User: The target is the copper chaperone CopZ from Actinomycetes: MAEKVTLKVLGMDCTGCEQRLGTALRRLEGVSEATADHVTGDLTLRYDPAITTRAALIERVQTAGYEVGGGSGK

The starting antibody Fv, numbered sequentially along each chain, is: VH: EVQLVQSGAEVKKPGSSVKVSCKASGYTFTGDYMHWVRQAPGQGLEWIGEIEIVEGDTKYNQKFKDRATLTVDKSTSTAYMELSSLRSEDTAVYYCARMILLERGSVIAVWGQGTLVTVSS VL: DIQMTQSPSSVSASVGDRVTITCKASQSVGKAVAWYQQKPGKSPKLLIYKSGFLASGVPSRFSDSGSGTDFTLTISSLQPEDFATYFCQQYWTISMTFGGGTKVEIK

In silico complex, binder last:
């Protein structure tokens, strides 16, 4: 069953950034939806937890050159 | 270590086509965008388009959309730019350029050496 | 398309001079501007981007500033190797555009 997550992405500040980041995440096996918004910094993902993990999603964001934010310690 | 090596200079007649190659070495030819940019003599830089290496998705400058074709051959790590219906104003140095993902953005940071294409009657 | 209007088109300067080059975008591009150096017969070289991020190996005499529509590149103390043409480039959209260039010449 697909899960939905929203990651806060730091440093996404262009419309080209949105399109490329969304495309990068959609290429991961198990990801069916990836939508980025540079105004809010939100990356909204739908993925199959039987195929991939939240950690793999975060890693892909990092290899795309961005940081996943949202504060520490919560 | 990261290099983009382009094919040699070409002299073409008006109305013909040119296909410039760009071979990548020193990095994995995946997950990246290859851009093509030209520079007419004494002029600035003009973006032609981009191709996503893995999926082959292309975006073109509207000026070139009907005449430019970008392709990749992943087995040889080579990108190609073909420009048809050449005119004298297409005389320029054509660059391939790799966009890399730097902190807080994607910028063009690696350029090929350029390929001079001369279009003359 | 976002137009990048660069000025001046050329500047004559001496070694040690402070040189400032400006670029104006036709609409906001946030901080998504990169600056390139190009010497005759060579491909462009990335210098600096996003108001303060120097490319590897670029000396600290290069700085940039700006947000929105108005951007500057500054060379604080011009060196002999800095005589070149400089271009701004917006990467806000996928359809990238470049400024017309500024040739920095020896006085």
């Amino acid at each position: 069953m697909a899960e939905k997550v929203t990651l806060k992405v730091l440093g996404m500040d262009c419309t080209g950034c949105e399109q490329r980041l969304g495309t990068a995440l959609r290429r991961l096996e198990g990801v069916s939806e990836a939508t980025a918004d540079h105004v809010t910094g939100d990356l909204t993902l739908r993925y199959d937890p039987a195929i991939t993990t939240r950690a793999a999603l975060i890693e892909r964001v990092q290899t795309a050159g961005y940081e996943v934010g949202g504060g520490s310690g919560k | 270590e990261v290099q983009l090596v382009q094919s040699g200079a070409e002299v073409k007649k008006p109305g013909s086509s040119v296909k410039v190659s760009c071979k990548a070495s020193g990095y994995t030819f995946t997950g990246d965008y290859m851009h093509w940019v030209r520079q007419a003599p004494g002029q600035g830089l003009e973006w032609i388009g981009e191709i996503e290496i893995v999926e082959g998705d292309t975006k073109y400058n509207q000026k070139f959309k009907d005449r430019a074709t970008l392709t990749v051959d992943k087995s040889t790590s080579t990108a190609y730019m073909e420009l048809s219906s050449l005119r004298s104003e297409d005389t320029a140095v054509y660059y391939c350029a790799r966009m890399i993902l730097l902190e807080r953005g994607s910028v063009i940071a690696v350029w090929g050496q350029g390929t001079l294409v001369t279009v003359s009657s | 398309d976002i137009q990048m209007t660069q000025s001046p088109s050329s500047v004559s300067a001496s070694v040690g001079d402070r040189v400032t080059i400006t670029c104006k975008a036709s609409q906001s591009v946030g901080k998504a501007v990169a600056w390139y150096q190009q010497k005759p017969g060579k491909s462009p070289k990335l210098l600096i981007y996003k108001s303060g991020f120097l490319a590897s190996g670029v000396p600290s005499r290069f700085s940039d500033s700006g947000s929105g529509t108005d951007f500057t590149l500054t060379i604080s103390s011009l060196q002999p190797e800095d005589f070149a043409t400089y271009f701004c480039q917006q990467y806000w959209t996928i359809s990238m555009t470049f400024g017309g260039g500024t040739k920095v010449e020896i006085k």

Every structure and binding effect discussed here is computed, not measured.

In the light chain, L:Trp92 rests against the target's Asp13, Cys14, Thr15 and His38. Is my colleague right that L:W92I binds more poorly than the start, our reference?

Advisor: Yes, predicted binding is weaker. No reliable pose emerges, but β-branched isoleucine may fit this surface poorly.

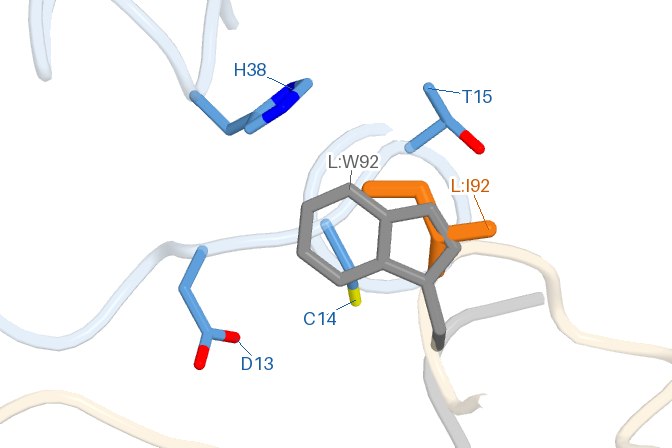
L:W92I beside target Asp13, Cys14, Thr15 and His38, with the old side chain gray, the new one orange and target residues blue. Each close-up shows one of several predicted models, with close polar atoms joined by dashes; the text counts only contacts that most of the models share.

User: In the heavy chain, H:Glu50 forms a salt bridge with target Arg20, and H:Leu101 grazes target Ala64 and Gly65. What does H:E50I + H:L101I do to the complex's strength?

Advisor: It is predicted to weaken it greatly. The pose is uncertain. Losing the salt bridge is a plausible cause, though neither change is tested alone.

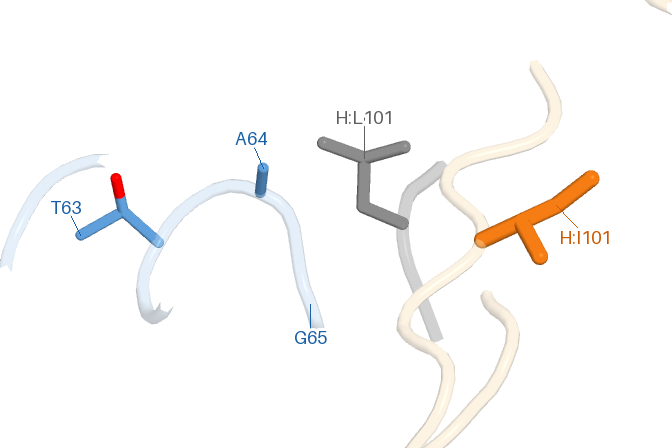
H:L101I overlaid on the reference pose, near target Thr63, Ala64 and Gly65.

User: H:Tyr33 lies against target Arg20. Would swapping the reference for H:Y33P improve our hit?

Advisor: No, a predicted setback, with no dependable pose. Proline removes the aromatic ring and may distort the loop.

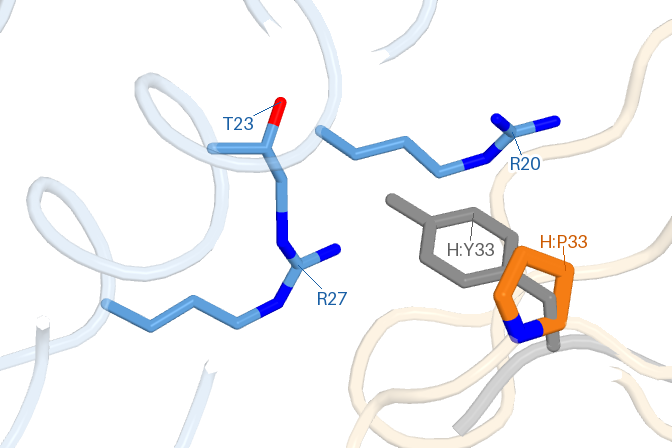
H:Y33P overlaid on the reference pose, near target Arg20, Thr23 and Arg27.

User: H:Glu103 brushes target Gly65 and Glu67. Would binding be better or worse after H:E103S?

Advisor: Neither; it is expected to be similar. Serine only skims target Leu10, Gly11 and Glu67, suggesting a peripheral position.

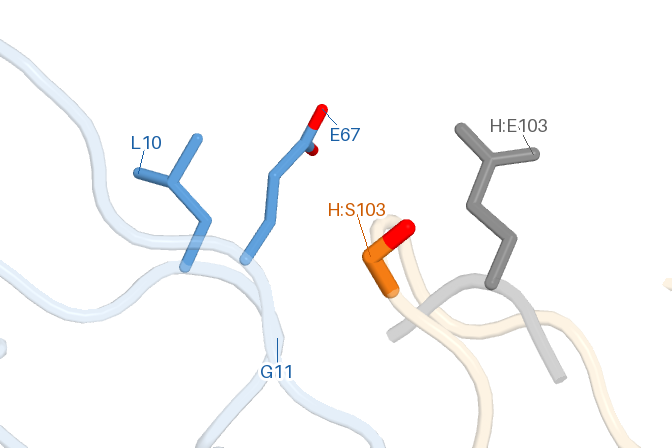
H:E103S near target Leu10, Gly11 and Glu67, with the reference overlaid on the new pose.

User: H:Arg104 contacts target Gly11, and L:Ile94 contacts target Gln19. Tell me whether H:R104S + L:I94L leaves binding better or worse.

Advisor: Neither; modelled binding looks about equal. Serine grazes target Gly11 and Asp13, while leucine meets target Gly16, Gln19 and Arg20. Both may be tolerated, or their effects may cancel.

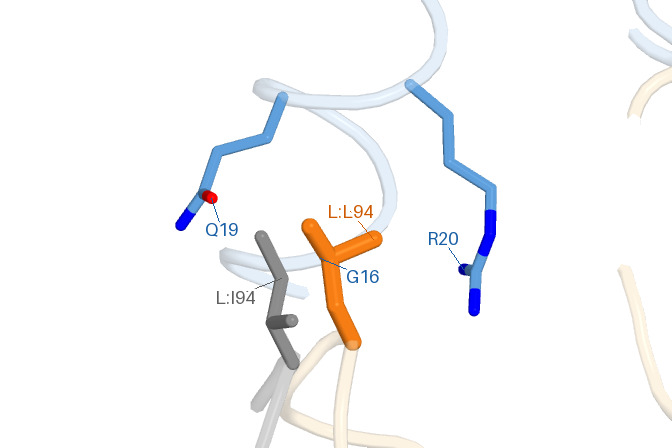
L:I94L beside target Gly16, Gln19 and Arg20.

User: Explain what L:I94D, replacing that same isoleucine against target Gln19, does to binding.

Advisor: It impairs predicted binding, so the start remains the reference. The new contacts are uncertain, but a short, charged side chain probably cannot replace isoleucine's nonpolar packing.

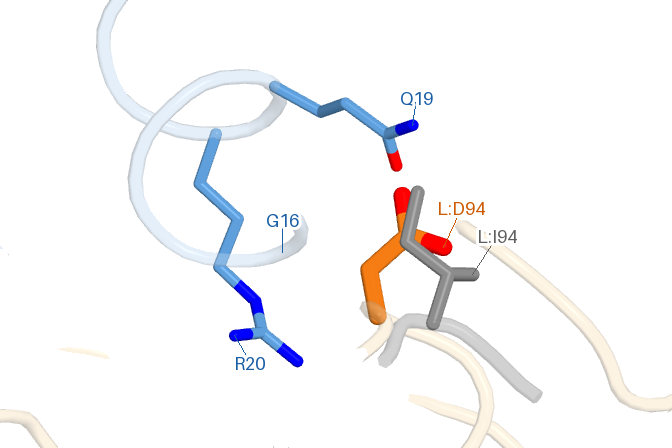
L:I94D beside target Gly16, Gln19 and Arg20.

User: H:Glu55 lies against target Arg27 and forms a salt bridge with it. My colleague thinks H:E55Y binds more poorly. Is that true?

Advisor: No, it is predicted to bind more strongly and becomes the reference. Tyrosine keeps the packing and gains a hydrogen bond from its backbone to target Arg27. That bond and the broad ring may outweigh an exposed charge pair.

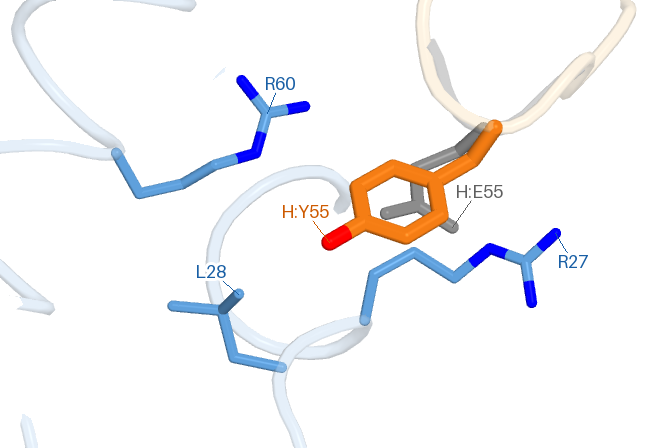
H:E55Y near target Arg27, Leu28 and Arg60, with the previous binder overlaid on the new pose.

User: H:Asp32 only just reaches target Thr63. What does H:D32L do to the complex's strength?

Advisor: Nothing notable is predicted. Leucine settles against target Thr63 and Ala64, but the added contact brings no evident benefit.

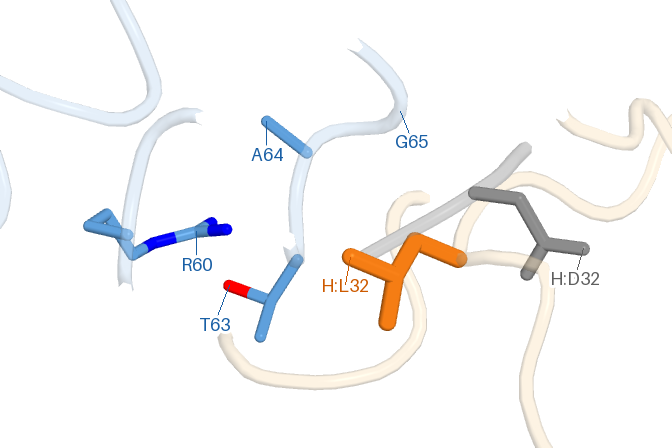
H:D32L beside target Arg60, Thr63, Ala64 and Gly65.

User: H:Gly31 shares a backbone hydrogen bond with target Thr63, and H:Asp57 forms a salt bridge with target Arg27. Would moving to H:G31W + H:D57S improve our hit?

Advisor: No, it is a computed setback. The binder sits differently, with tryptophan against target Gly11, Met12, Asp13, Thr40 and Gly41 and hydrogen-bonded to the backbone of target His38. Serine makes no lasting contact. The added bulk, the lost salt bridge or both could be responsible.

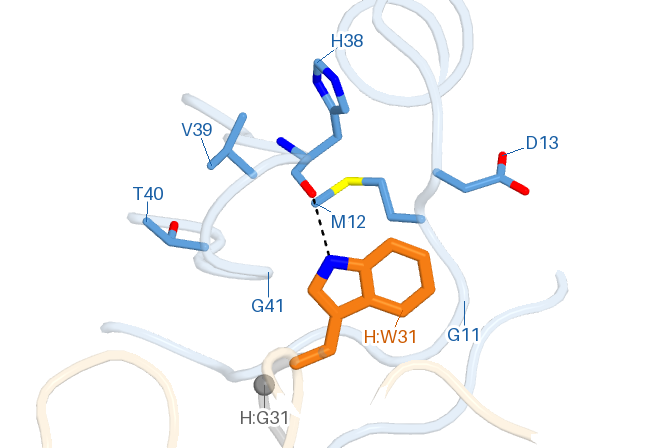
H:G31W near target Gly11 to Asp13 and His38 to Gly41, with the reference overlaid on the new pose.

User: In the current reference, L:Ile94 touches target Gly16, Gln19 and Arg20. Would binding be better or worse after L:I94Y?

Advisor: Worse, according to the prediction. Tyrosine keeps only the contact with target Gln19, suggesting that its ring fits less well than a compact aliphatic group.

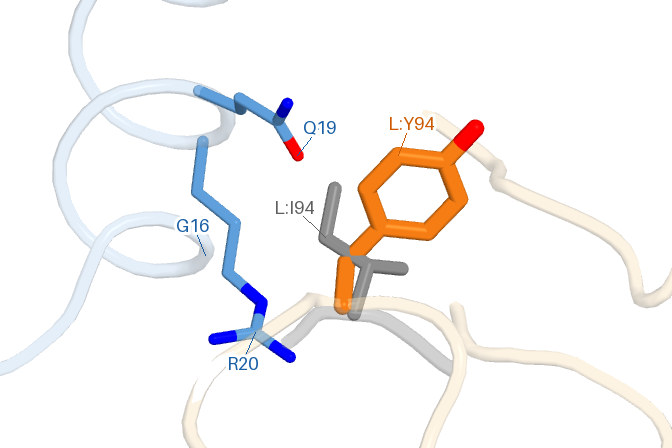
L:I94Y beside target Gly16, Gln19 and Arg20.

User: Near that isoleucine, L:Trp92 contacts target Cys14, Thr15 and His38, and its backbone bonds to target Thr15 and Gly16. Tell me whether L:W92Q + L:I94W binds better or worse.

Advisor: Far worse in the prediction, with no trustworthy pose. Polar glutamine may sacrifice packing while tryptophan crowds its site, but their effects cannot be separated.

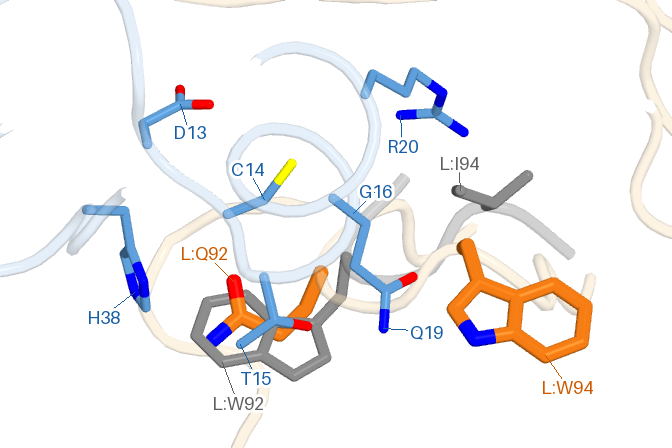
L:W92Q + L:I94W beside target Asp13 to Gly16, Gln19, Arg20 and His38.

User: H:Ser106 lightly touches target Tyr66, and L:Trp92 has the contacts just described. Explain what H:S106V + L:W92M does to binding.

Advisor: It enhances predicted binding, and both changes enter the reference. Valine nestles against target Gly11 and Tyr66, and H:Leu101 gains contact with target Glu67. Methionine loses target His38 but keeps the other packing and the backbone bonds. Valine may add useful nonpolar surface while flexible methionine adapts to its site, though neither earns the credit alone.

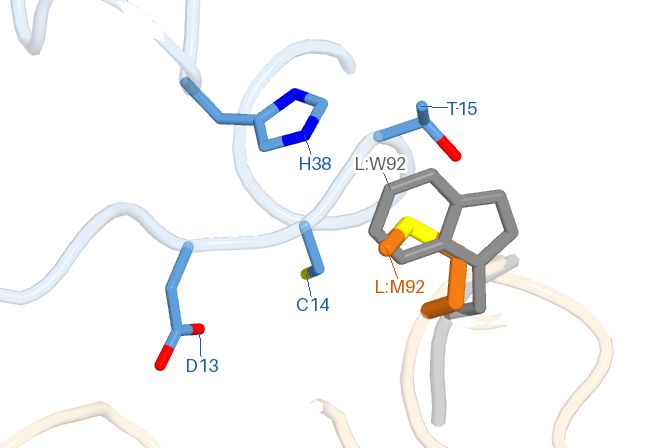
L:W92M beside target Asp13, Cys14, Thr15 and His38.

User: H:Met99 rests on target Arg20. Is my colleague right that H:M99D binds more poorly than the reference?

Advisor: Yes, the prediction agrees. Aspartate forms a salt bridge with that arginine, but the pose shifts. H:Tyr33 loses its hydrogen bond to the arginine's backbone, H:Glu50 loses its packing there, and H:Tyr55 leaves target Arg60. The new charge pair seems to cost more than it supplies.

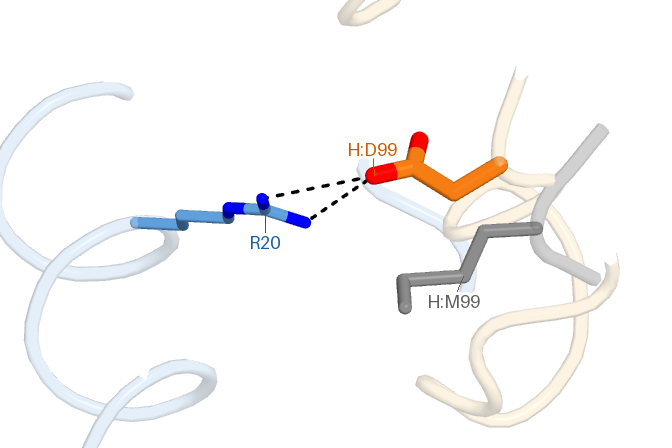
H:M99D beside target Arg20.

User: H:Asp32 now skims target Thr63, Ala64 and Gly65. What does H:D32G do to the complex's strength?

Advisor: It is predicted to strengthen it greatly, making this the reference. Glycine forms a backbone-to-backbone hydrogen bond with target Thr63, and H:Val54 gains packing against target Arg60. Since leucine here made little difference, glycine's small size or flexibility probably matters more than removing the charge.

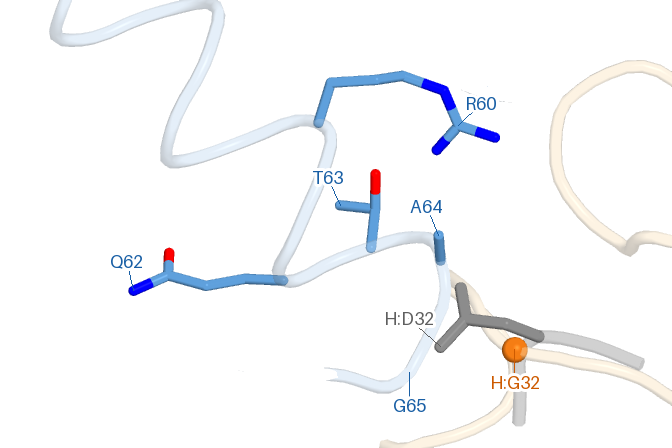
H:D32G beside target Arg60 and Gln62 to Gly65.

User: L:Thr93 brushes target Thr15 and Gly16. Would swapping the reference for L:T93H improve our hit?

Advisor: No, it is a lateral move in the prediction. Histidine touches the same residues just as lightly, so this side chain probably contributes little.

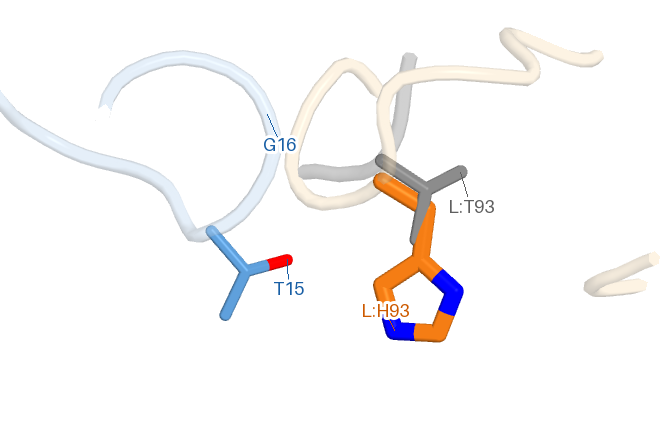
L:T93H beside target Thr15 and Gly16.

User: H:Tyr55 lies against target Arg27 and Arg60, and H:Val106 against target Gly11 and Tyr66. Would binding be better or worse after H:Y55D + H:V106Y?

Advisor: Neither; predicted binding is similar, and the reference stays. Aspartate forms salt bridges with both arginines. The new tyrosine keeps valine's contacts, adds target Gly65 and hydrogen-bonds to the backbone of target Ala64.

H:Tyr33, H:Val54 and H:Leu101 gain packing against target Ala64, Thr63 and Tyr66, respectively. However, H:Tyr33 loses its bond to the backbone of target Arg20, and H:Asp57 leaves target Thr23. Gains and losses may balance.

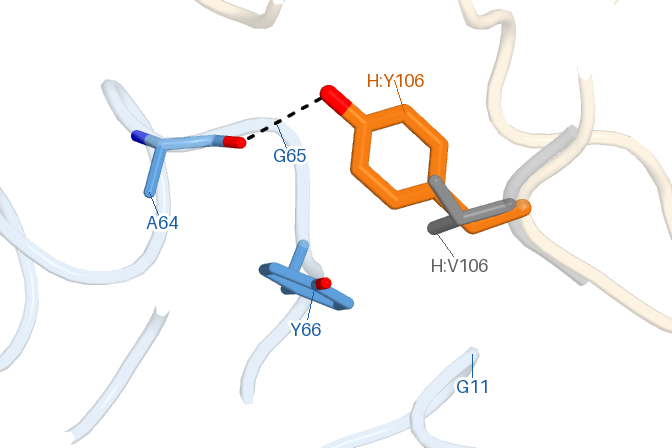
H:V106Y beside target Gly11, Ala64, Gly65 and Tyr66.

User: Which design is best overall?

Advisor: The one carrying H:D32G + H:E55Y + H:S106V + L:W92M, predicted to bind far better than the start: VH: EVQLVQSGAEVKKPGSSVKVSCKASGYTFTGGYMHWVRQAPGQGLEWIGEIEIVYGDTKYNQKFKDRATLTVDKSTSTAYMELSSLRSEDTAVYYCARMILLERGVVIAVWGQGTLVTVSS VL: DIQMTQSPSSVSASVGDRVTITCKASQSVGKAVAWYQQKPGKSPKLLIYKSGFLASGVPSRFSDSGSGTDFTLTISSLQPEDFATYFCQQYMTISMTFGGGTKVEIK

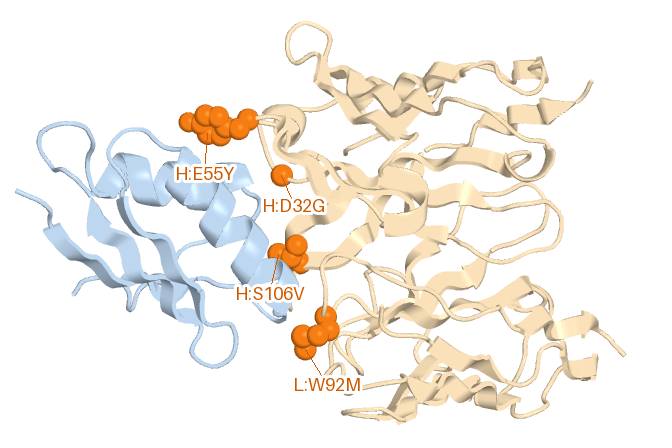
The final complex, with the target pale blue, the binder pale orange and side chains that differ from the start as orange spheres.

User: What does this target want from a binder?

Advisor: The predictions favor both acids and packing side chains around the target's arginines. Its Arg20 pairs with H:Glu50 and is flanked by H:Tyr33 and H:Met99. Its Arg27 and Arg60 pair with H:Asp57 and H:Glu52, respectively, with H:Tyr55 against both. Elsewhere, L:Lys50 pairs with target Asp13.

They also favor close backbone contact, from H:Gly32 to target Thr63 and from L:Met92 to target Thr15 and Gly16. That methionine is favored together with nonpolar H:Val106 against target Gly11 and Tyr66, while the site of L:Ile94 suits a medium aliphatic side chain.

They argue against proline at H:33, aspartate at H:99, isoleucine at L:92, and acidic or aromatic residues at L:94. Adding bulk at H:31 or removing the acids at H:50 and H:57 also looks risky, though that evidence comes only from paired changes.